# Reading a Helical Binder Against a GlmZ-Inactivating NTPase, One Substitution at a Time

The surface covered here is a mixed one. Alanines, an isoleucine and a phenylalanine give it greasy patches, while arginine and glutamate side chains put charge close beside them. It belongs to a GlmZ-inactivating NTPase from Botryosphaeriaceae, and the chain shown may be only one domain of that protein. The binder is a 76-residue helical minibinder. All structures and binding effects described below come from computation; none has been measured in a laboratory.

Target sequence: MSRAASPQDNVPRYTLCLVSHSNSPPLRPEPAFQFDLHSVPNPPRAMRQAMTGKHRDLQTALLQDTAFCAELNRAYGIIKAAMTEFELSRRRPPPHRPTAPSTTEQDPDVLLVGCFCSKGKHRSPAFVESLVETEEWPSTWHVKAIHRELDDVTDKDNHYE

Starting binder sequence: SPEELFREFMKLFKEVKELYEEVTDPKLKKEIKFVIGEFEQNKKIFQRYTSEIILSAVLELMRGALKMVQEKAAAL

On the target, the site combines a strand and its flanking loops (E30 to D36, plus S39) with helical residues running from A67 to L88. The binder meets it with its second helix, a short loop and its third helix. Helix 2 brings F34, E38, Q41, N42, I45 and R48; the loop brings Y49 and S51; helix 3 brings I53, I54, V58 and L61. Each mutant below is compared with the parent sequence, meaning the best design so far, and a substitution is carried forward only if the text says so.

1. What does I54L do, moving a branch point in a helix 3 side chain while keeping it greasy? The mutant scores far below the parent sequence, and the parent stays. In the parent, the binder's I54 packs against the target's F33, A81, A82 and E85. For L54 the model gives no dependable placement, so its contacts cannot be read. The two side chains are equal in size and greasiness, so the difference in shape may be what matters.

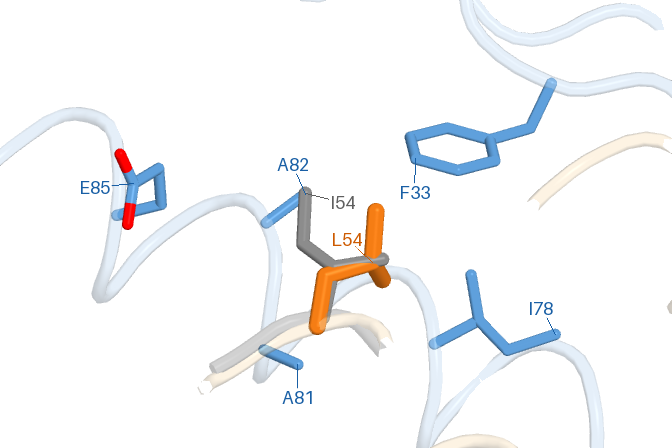
I54L on the binder, with the old side chain in gray, the new one in orange and the target's F33, I78, A81, A82 and E85 in blue; the mutant is laid onto the parent's pose. Each close-up shows one of several predicted models, with close polar atoms joined by dashes; only those that persist from model to model count as bonds in the text.

2. Next door on helix 3, can I53V trim the side chain by one carbon? This substitution is computed to be strongly unfavorable, so the parent sequence is unchanged. The binder's I53 sits against the target's A81 and T84. With V53 the prediction does not settle on a trustworthy complex. Valine is smaller and would fill less space beside A81 and T84, which may contribute, though no contacts are available to confirm it.

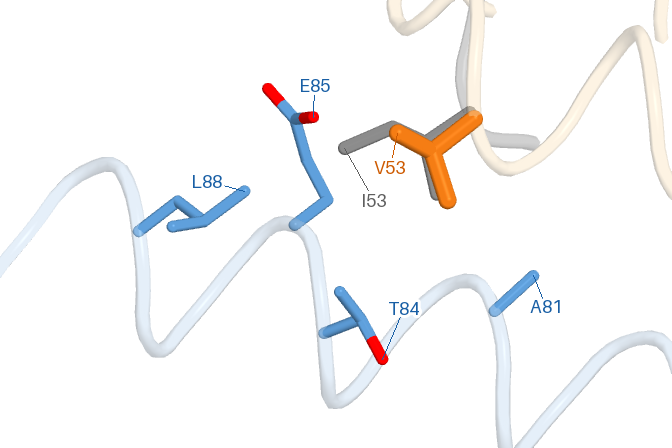
I53V on the binder, laid onto the parent's pose, with the target's A81, T84, E85 and L88.

3. In helix 2, how does Q41Y fare, exchanging an amide for a large aromatic ring? Predicted binding is much weaker, and Q41 is kept. The binder's Q41 hydrogen-bonds to the backbone of the target's D36 and to the side chain of R74, which it also packs against. The mutant's pose is too uncertain to show what Y41 does instead. A plausible reading is that the bulkier tyrosine cannot replace the amide in this polar spot.

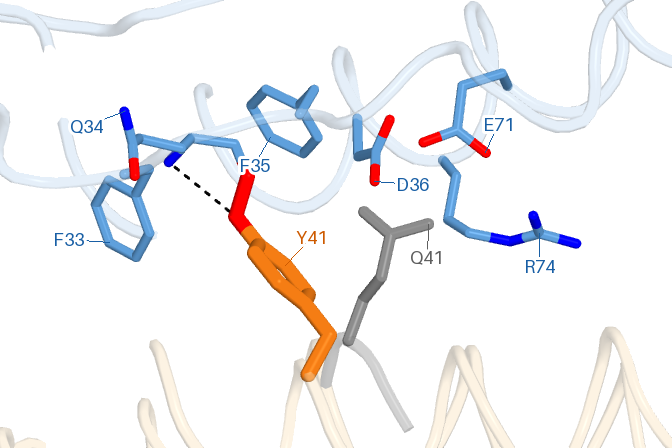
Q41Y on the binder, with the target's F33, Q34, F35, D36, E71 and R74.

4. What follows from I45F, which puts an aromatic ring in place of a branched aliphatic side chain on helix 2? The mutant is predicted to bind far more weakly, and the parent sequence stands. The binder's I45 packs between the target's F33 and I78. No reliable arrangement emerges for F45. Both residues are greasy, so polarity is not the issue; the extra size of phenylalanine may be.

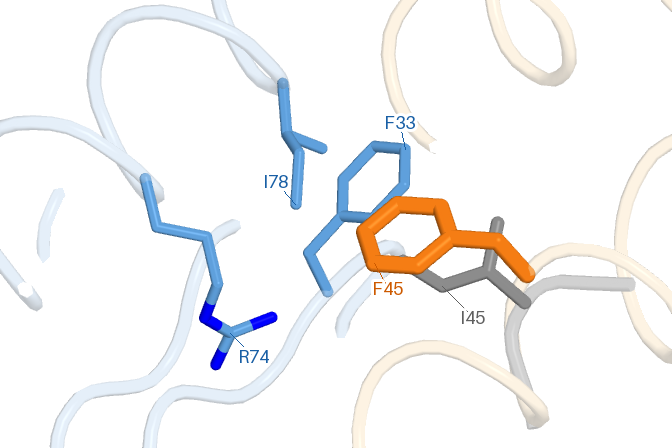
I45F on the binder, laid onto the parent's pose, with the target's F33, R74 and I78.

5. In the loop between helices 2 and 3, what does Y49H change, replacing a phenol with a smaller, more polar ring? It is predicted to strengthen binding by a large margin, and H49 is carried forward into a new parent sequence. The binder's Y49 hydrogen-bonds to the backbone of the target's A32 and packs on F33, and H49 does both as well. Elsewhere, the binder's Q41 now also packs on the target's D36. Histidine evidently keeps the useful features of tyrosine here, but contacts this similar do not account for so large a gain.

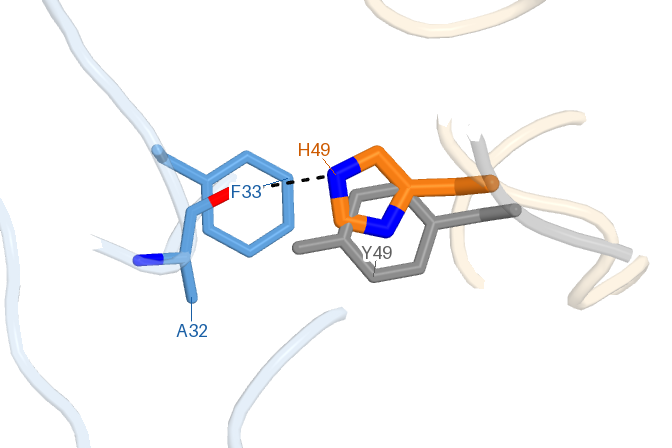
Y49H on the binder, with the target's A32 and F33.

6. Back at position 53, what does I53M do, offering a longer and more flexible greasy side chain? The mutant scores far below the parent sequence, so I53 remains. That isoleucine lies against the target's A81 and T84, and the model finds no convincing placement once methionine is there. Taken with I53V, the result suggests that neither a smaller nor a longer side chain is an easy substitute, although the contacts cannot show why.

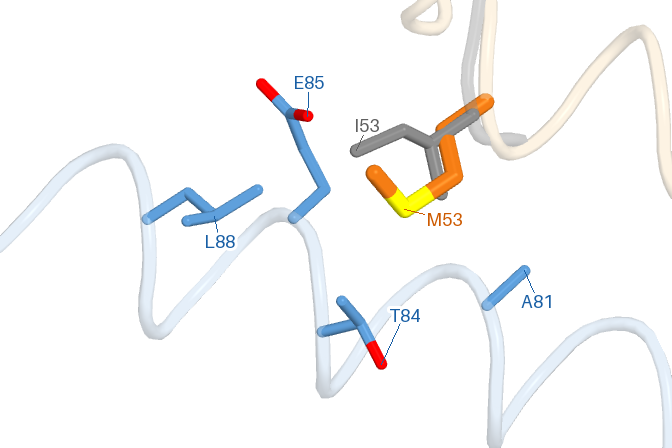
I53M on the binder, with the target's A81, T84, E85 and L88.

7. Further along helix 3, what is the effect of L61A, which cuts a greasy side chain down to a single methyl? Predicted binding is weaker, by a clear but not extreme amount, and L61 stays. The binder's L61 packs on the target's R74, G77 and I78, whereas A61 makes no lasting contact with the target. The likely reason is simple: alanine is too small to cover what leucine covered.

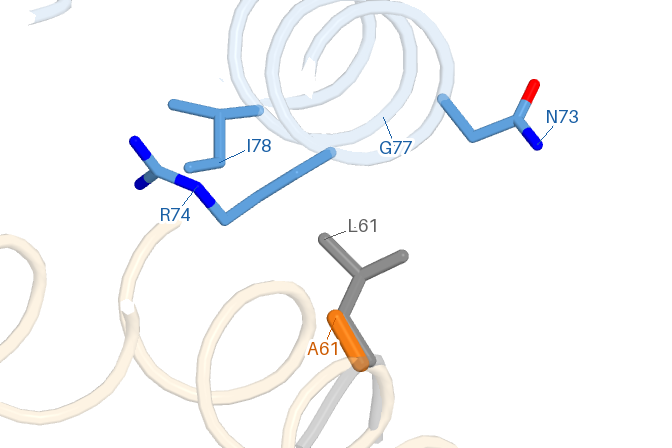
L61A on the binder, with the target's N73, R74, G77 and I78.

8. At the end of helix 2, does it matter if R48K swaps one positive charge for another? The score is essentially level with the parent sequence, and R48 is retained. The binder's R48 forms a salt bridge with the target's E30. K48 forms it too, and adds a hydrogen bond to the backbone of P31. Since both side chains carry the charge that pairs with E30, a near tie is unsurprising.

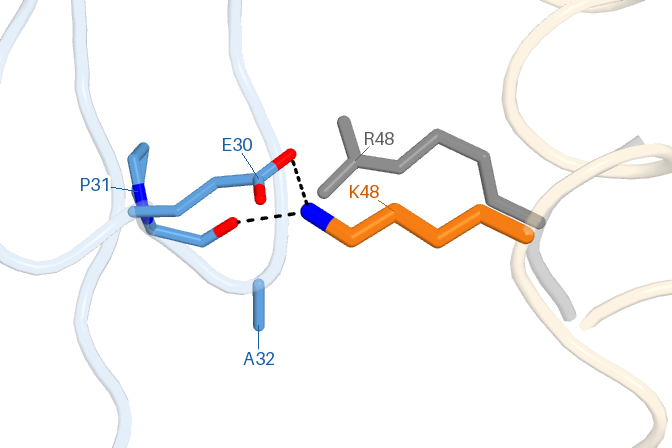
R48K on the binder, with the target's E30, P31 and A32.

9. What does I45S do to helix 2, replacing a greasy side chain with a small polar one? It is computed to be highly unfavorable, and I45 is kept. The isoleucine packs on the target's F33 and I78; for S45 the model offers no pose worth interpreting. Serine is both smaller and more polar, so it would be a poor match for two greasy neighbors, which is the probable reason.

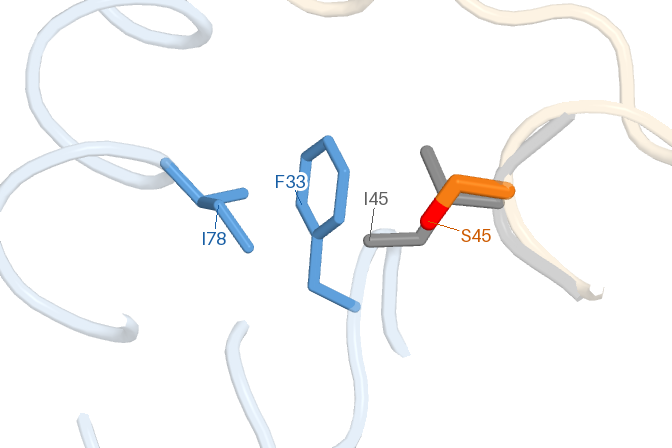
I45S on the binder, laid onto the parent's pose, with the target's F33 and I78.

10. One position along from Q41, what does N42D bring, turning a neutral amide into a negative charge? The mutant is predicted to bind more tightly, a plain gain, and D42 joins H49 in the new parent sequence. The binder's N42 hydrogen-bonds to the target's R74 and packs on it; D42 forms a salt bridge with that same arginine. The binder's R48 also gains a hydrogen bond to the backbone of A32, while E38 gives up its salt bridge with R74. Opposite charges attract, so the new pairing with R74 probably helps, even though it partly replaces an older one.

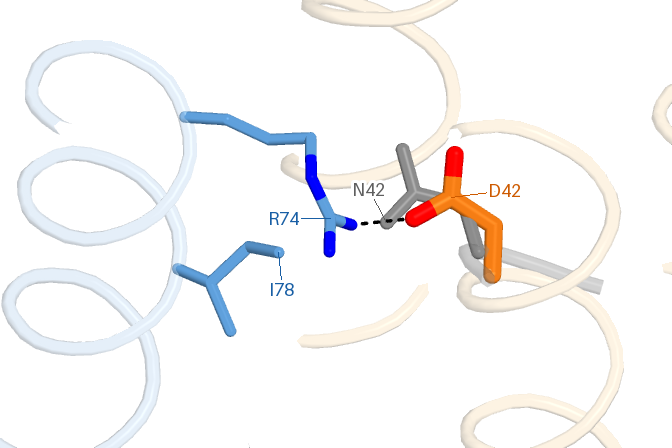
N42D on the binder, with the target's R74 and I78.

11. Can position 54 take an aromatic ring, as in I54F? Predicted binding is much weaker, and I54 holds its place. The surprise is that F54 touches more of the target than I54 did: it still packs on F33, A82 and E85, and adds I78 and A81. Meanwhile the binder's H49 loses its packing on F33, and I53 loses A81 and T84. The larger ring seems to gain its contacts at its neighbors' expense.

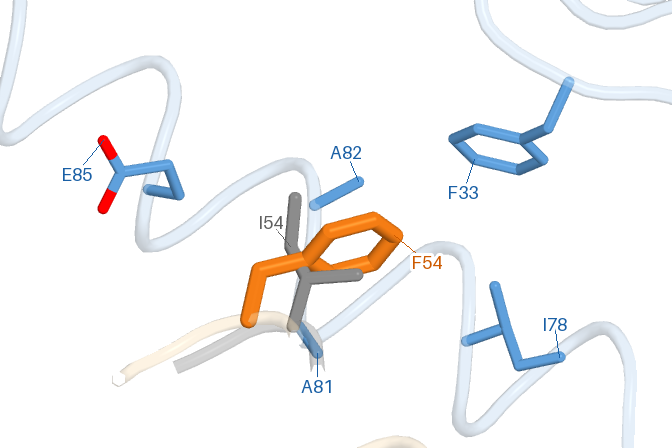
I54F on the binder, with the target's F33, I78, A81, A82 and E85.

12. What if E38A removes a negative charge from helix 2? The outcome is about even with the parent sequence, so E38 remains. The binder's E38 packs on the target's E71 and R74, but its charge also sits near the like charge of E71. A38 has only slight contact with either residue, and elsewhere the binder's F34 loses E71 and L61 loses I78. Relief from the repulsion may offset the lost packing, which would fit a near tie.

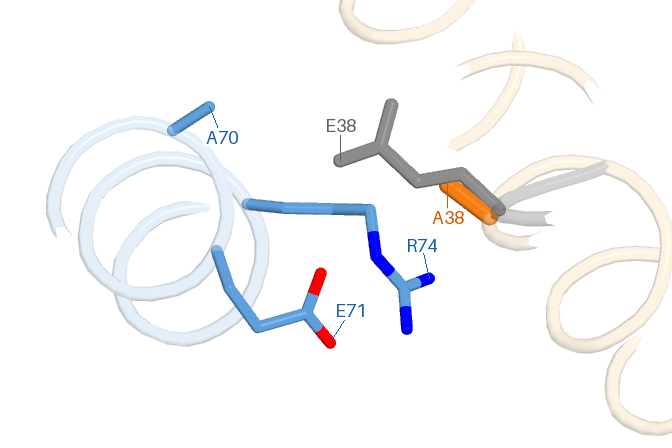
E38A on the binder, with the target's A70, E71 and R74.

13. Returning to position 61, how does L61Y behave, with a large ring that carries a hydroxyl? Its score is nearly indistinguishable from that of the parent sequence, which is not replaced. The binder's L61 packs on the target's R74, G77 and I78; Y61 packs on R74 alone. Contact with that arginine may be enough to hold the score steady, since A61 had no lasting contact and fared worse.

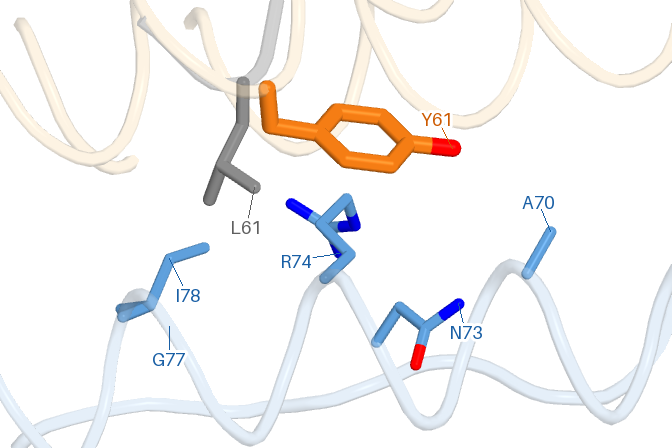
L61Y on the binder, with the target's A70, N73, R74, G77 and I78.

14. What happens when R48I takes the positive charge away from the end of helix 2 altogether? Very little, by prediction: the mutant roughly matches the parent sequence, and R48 stays. The arginine packs on the target's E30, forms a salt bridge with it, and hydrogen-bonds to the backbone of P31 and A32. I48 has no lasting contact with the target. These polar contacts therefore seem to add little to the predicted binding, perhaps because they lie where water can compete for them.

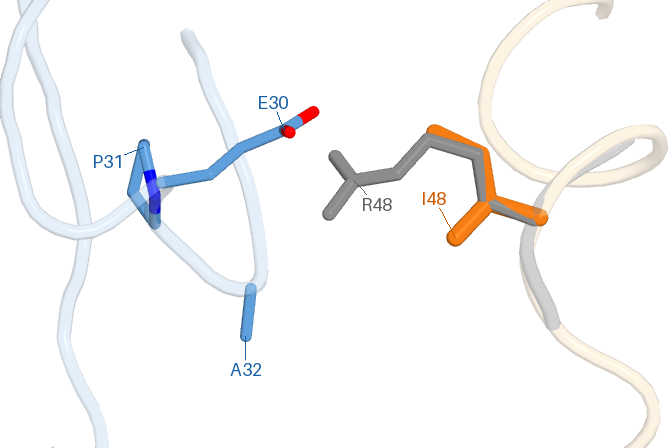
R48I on the binder, with the target's E30, P31 and A32.

15. Is the shape of the greasy side chain at position 61 important, as L61I asks? Hardly, it seems: predicted binding is about as strong as before, and L61 is kept. I61 still packs on the target's R74 and G77 but no longer on I78. Isoleucine matches leucine in size and greasiness, so it probably covers enough of the same surface.

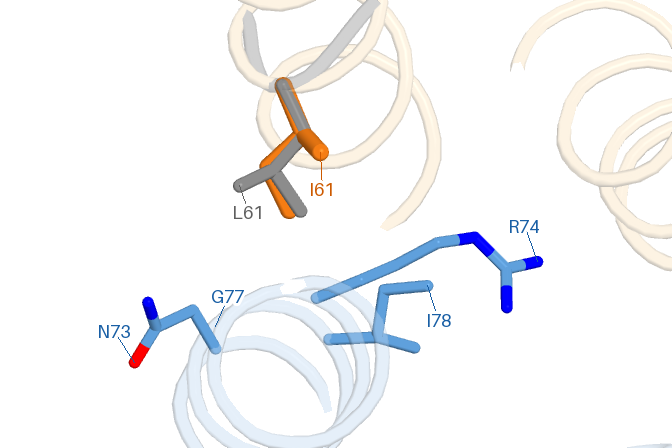
L61I on the binder, with the target's N73, R74, G77 and I78.

16. In the middle of helix 3, is there room for V58Y, a small greasy side chain exchanged for a big aromatic one? The substitution is predicted to weaken binding severely, and V58 remains. Both V58 and Y58 pack on the target's I78, so the local contact survives. The change shows elsewhere: the binder's F34 loses its packing on the target's S39, A67 and E71. Tyrosine's bulk may be shifting the binder on the surface.

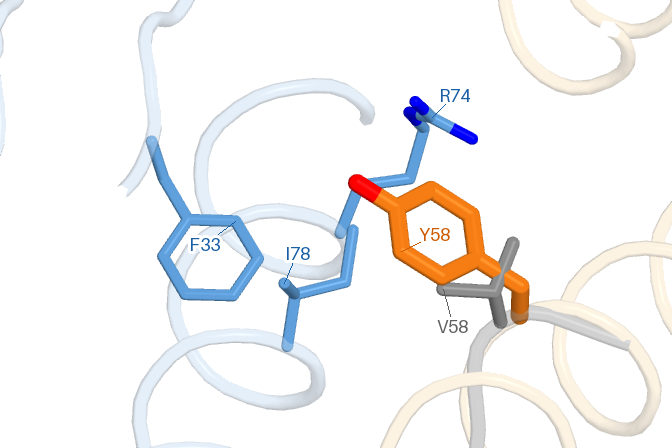
V58Y on the binder, with the target's F33, R74 and I78.

17. What does position 54 make of I54N, a polar amide instead of a greasy side chain? The mutant falls far below the parent sequence, which is unchanged. The isoleucine packs on the target's F33, A82 and E85, and no firm pose exists to show where N54 would go. An amide is a poor partner for the greasy F33 and A82, which is the likeliest explanation.

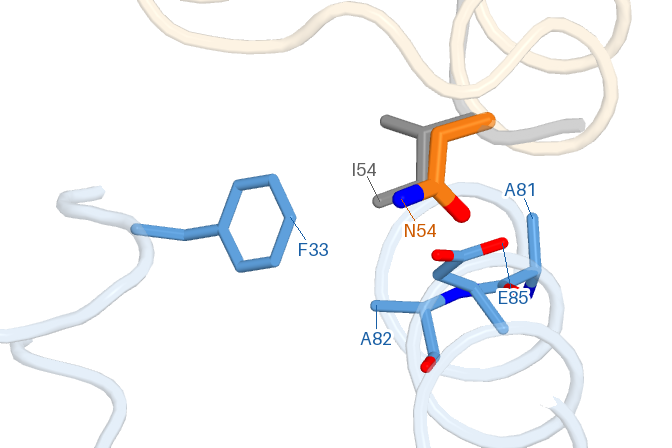
I54N on the binder, with the target's F33, A81, A82 and E85.

18. Does E38D, which keeps the charge on helix 2 but shortens the side chain, make a difference? Not a noticeable one: the computed result is on a par with the parent sequence, and E38 stays. D38 still packs on the target's R74 and still sits near the like charge of E71, though it no longer packs on E71. With the charge unchanged, its surroundings are much the same, which suits a near tie.

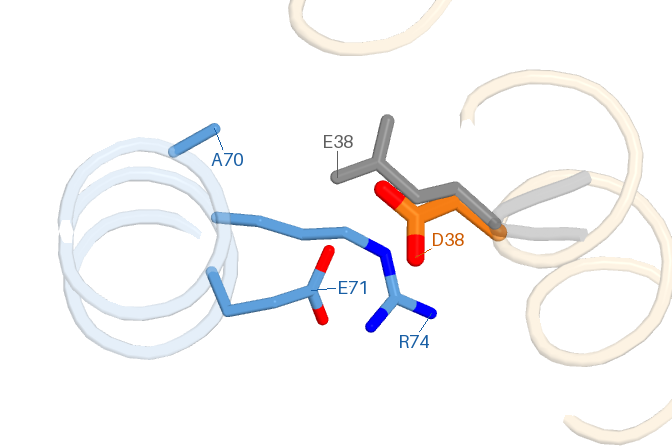
E38D on the binder, with the target's A70, E71 and R74.

19. Finally, what comes of D42W, where the charged side chain on helix 2 gives way to the largest aromatic one? It is computed to be very unfavorable, and D42 is retained. The aspartate forms a salt bridge with the target's R74. The prediction for W42 is too unsure to reveal any replacement contacts. Tryptophan has no negative charge to offer R74 and is far bulkier, and either difference could be responsible.

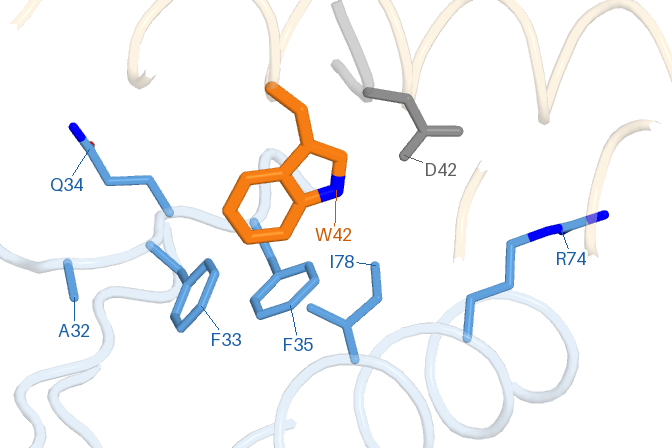
D42W on the binder, with the target's A32, F33, Q34, F35, R74 and I78.

The overall best design is therefore the starting binder with two substitutions, Y49H and N42D. Its predicted binding is far stronger than that of the starting design, and its modelled interface is a confident one.

Final binder sequence: SPEELFREFMKLFKEVKELYEEVTDPKLKKEIKFVIGEFEQDKKIFQRHTSEIILSAVLELMRGALKMVQEKAAAL

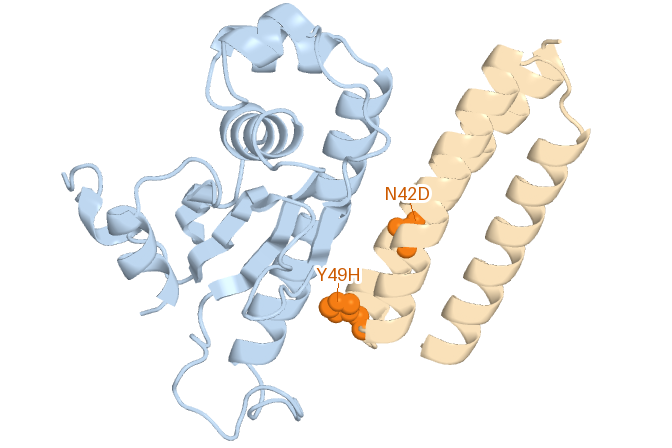
The whole final complex, with the target in pale blue, the binder in pale orange and the side chains that differ from the starting design shown as orange spheres.

What does this target want from a binder? The predictions favor a greasy core with well-chosen shapes. At positions 45, 53 and 54, isoleucine faces the target's F33, I78, A81, A82 and T84, and every replacement tried there scores far lower, whether greasy or polar. At 58, valine suits the space beside I78, while tyrosine costs a great deal.

Around the target's R74, the predictions favor polar and negative partners. Aspartate at 42 scores above asparagine, and tryptophan there is strongly disfavored. Glutamine at 41, which reaches both D36 and R74, is much preferred to tyrosine, the only alternative tried. In the loop, histidine at 49 is predicted to be far better than tyrosine, for reasons the contacts leave open.

Other positions are more forgiving. Position 61 accepts leucine, isoleucine or tyrosine, but alanine appears too small. Position 38 tolerates glutamate, aspartate or alanine, and position 48 tolerates arginine, lysine or isoleucine, so a visible salt bridge is not proof of a large contribution. F34 and S51 also touch the target but were never varied, so their importance remains untested.

The things to avoid are extra bulk at 45, 54 and 58, polar side chains at 45 and 54, and any casual resizing of I53. I54F adds a last caution: a side chain can touch more of the target and still be predicted to bind worse if its neighbors lose their grip.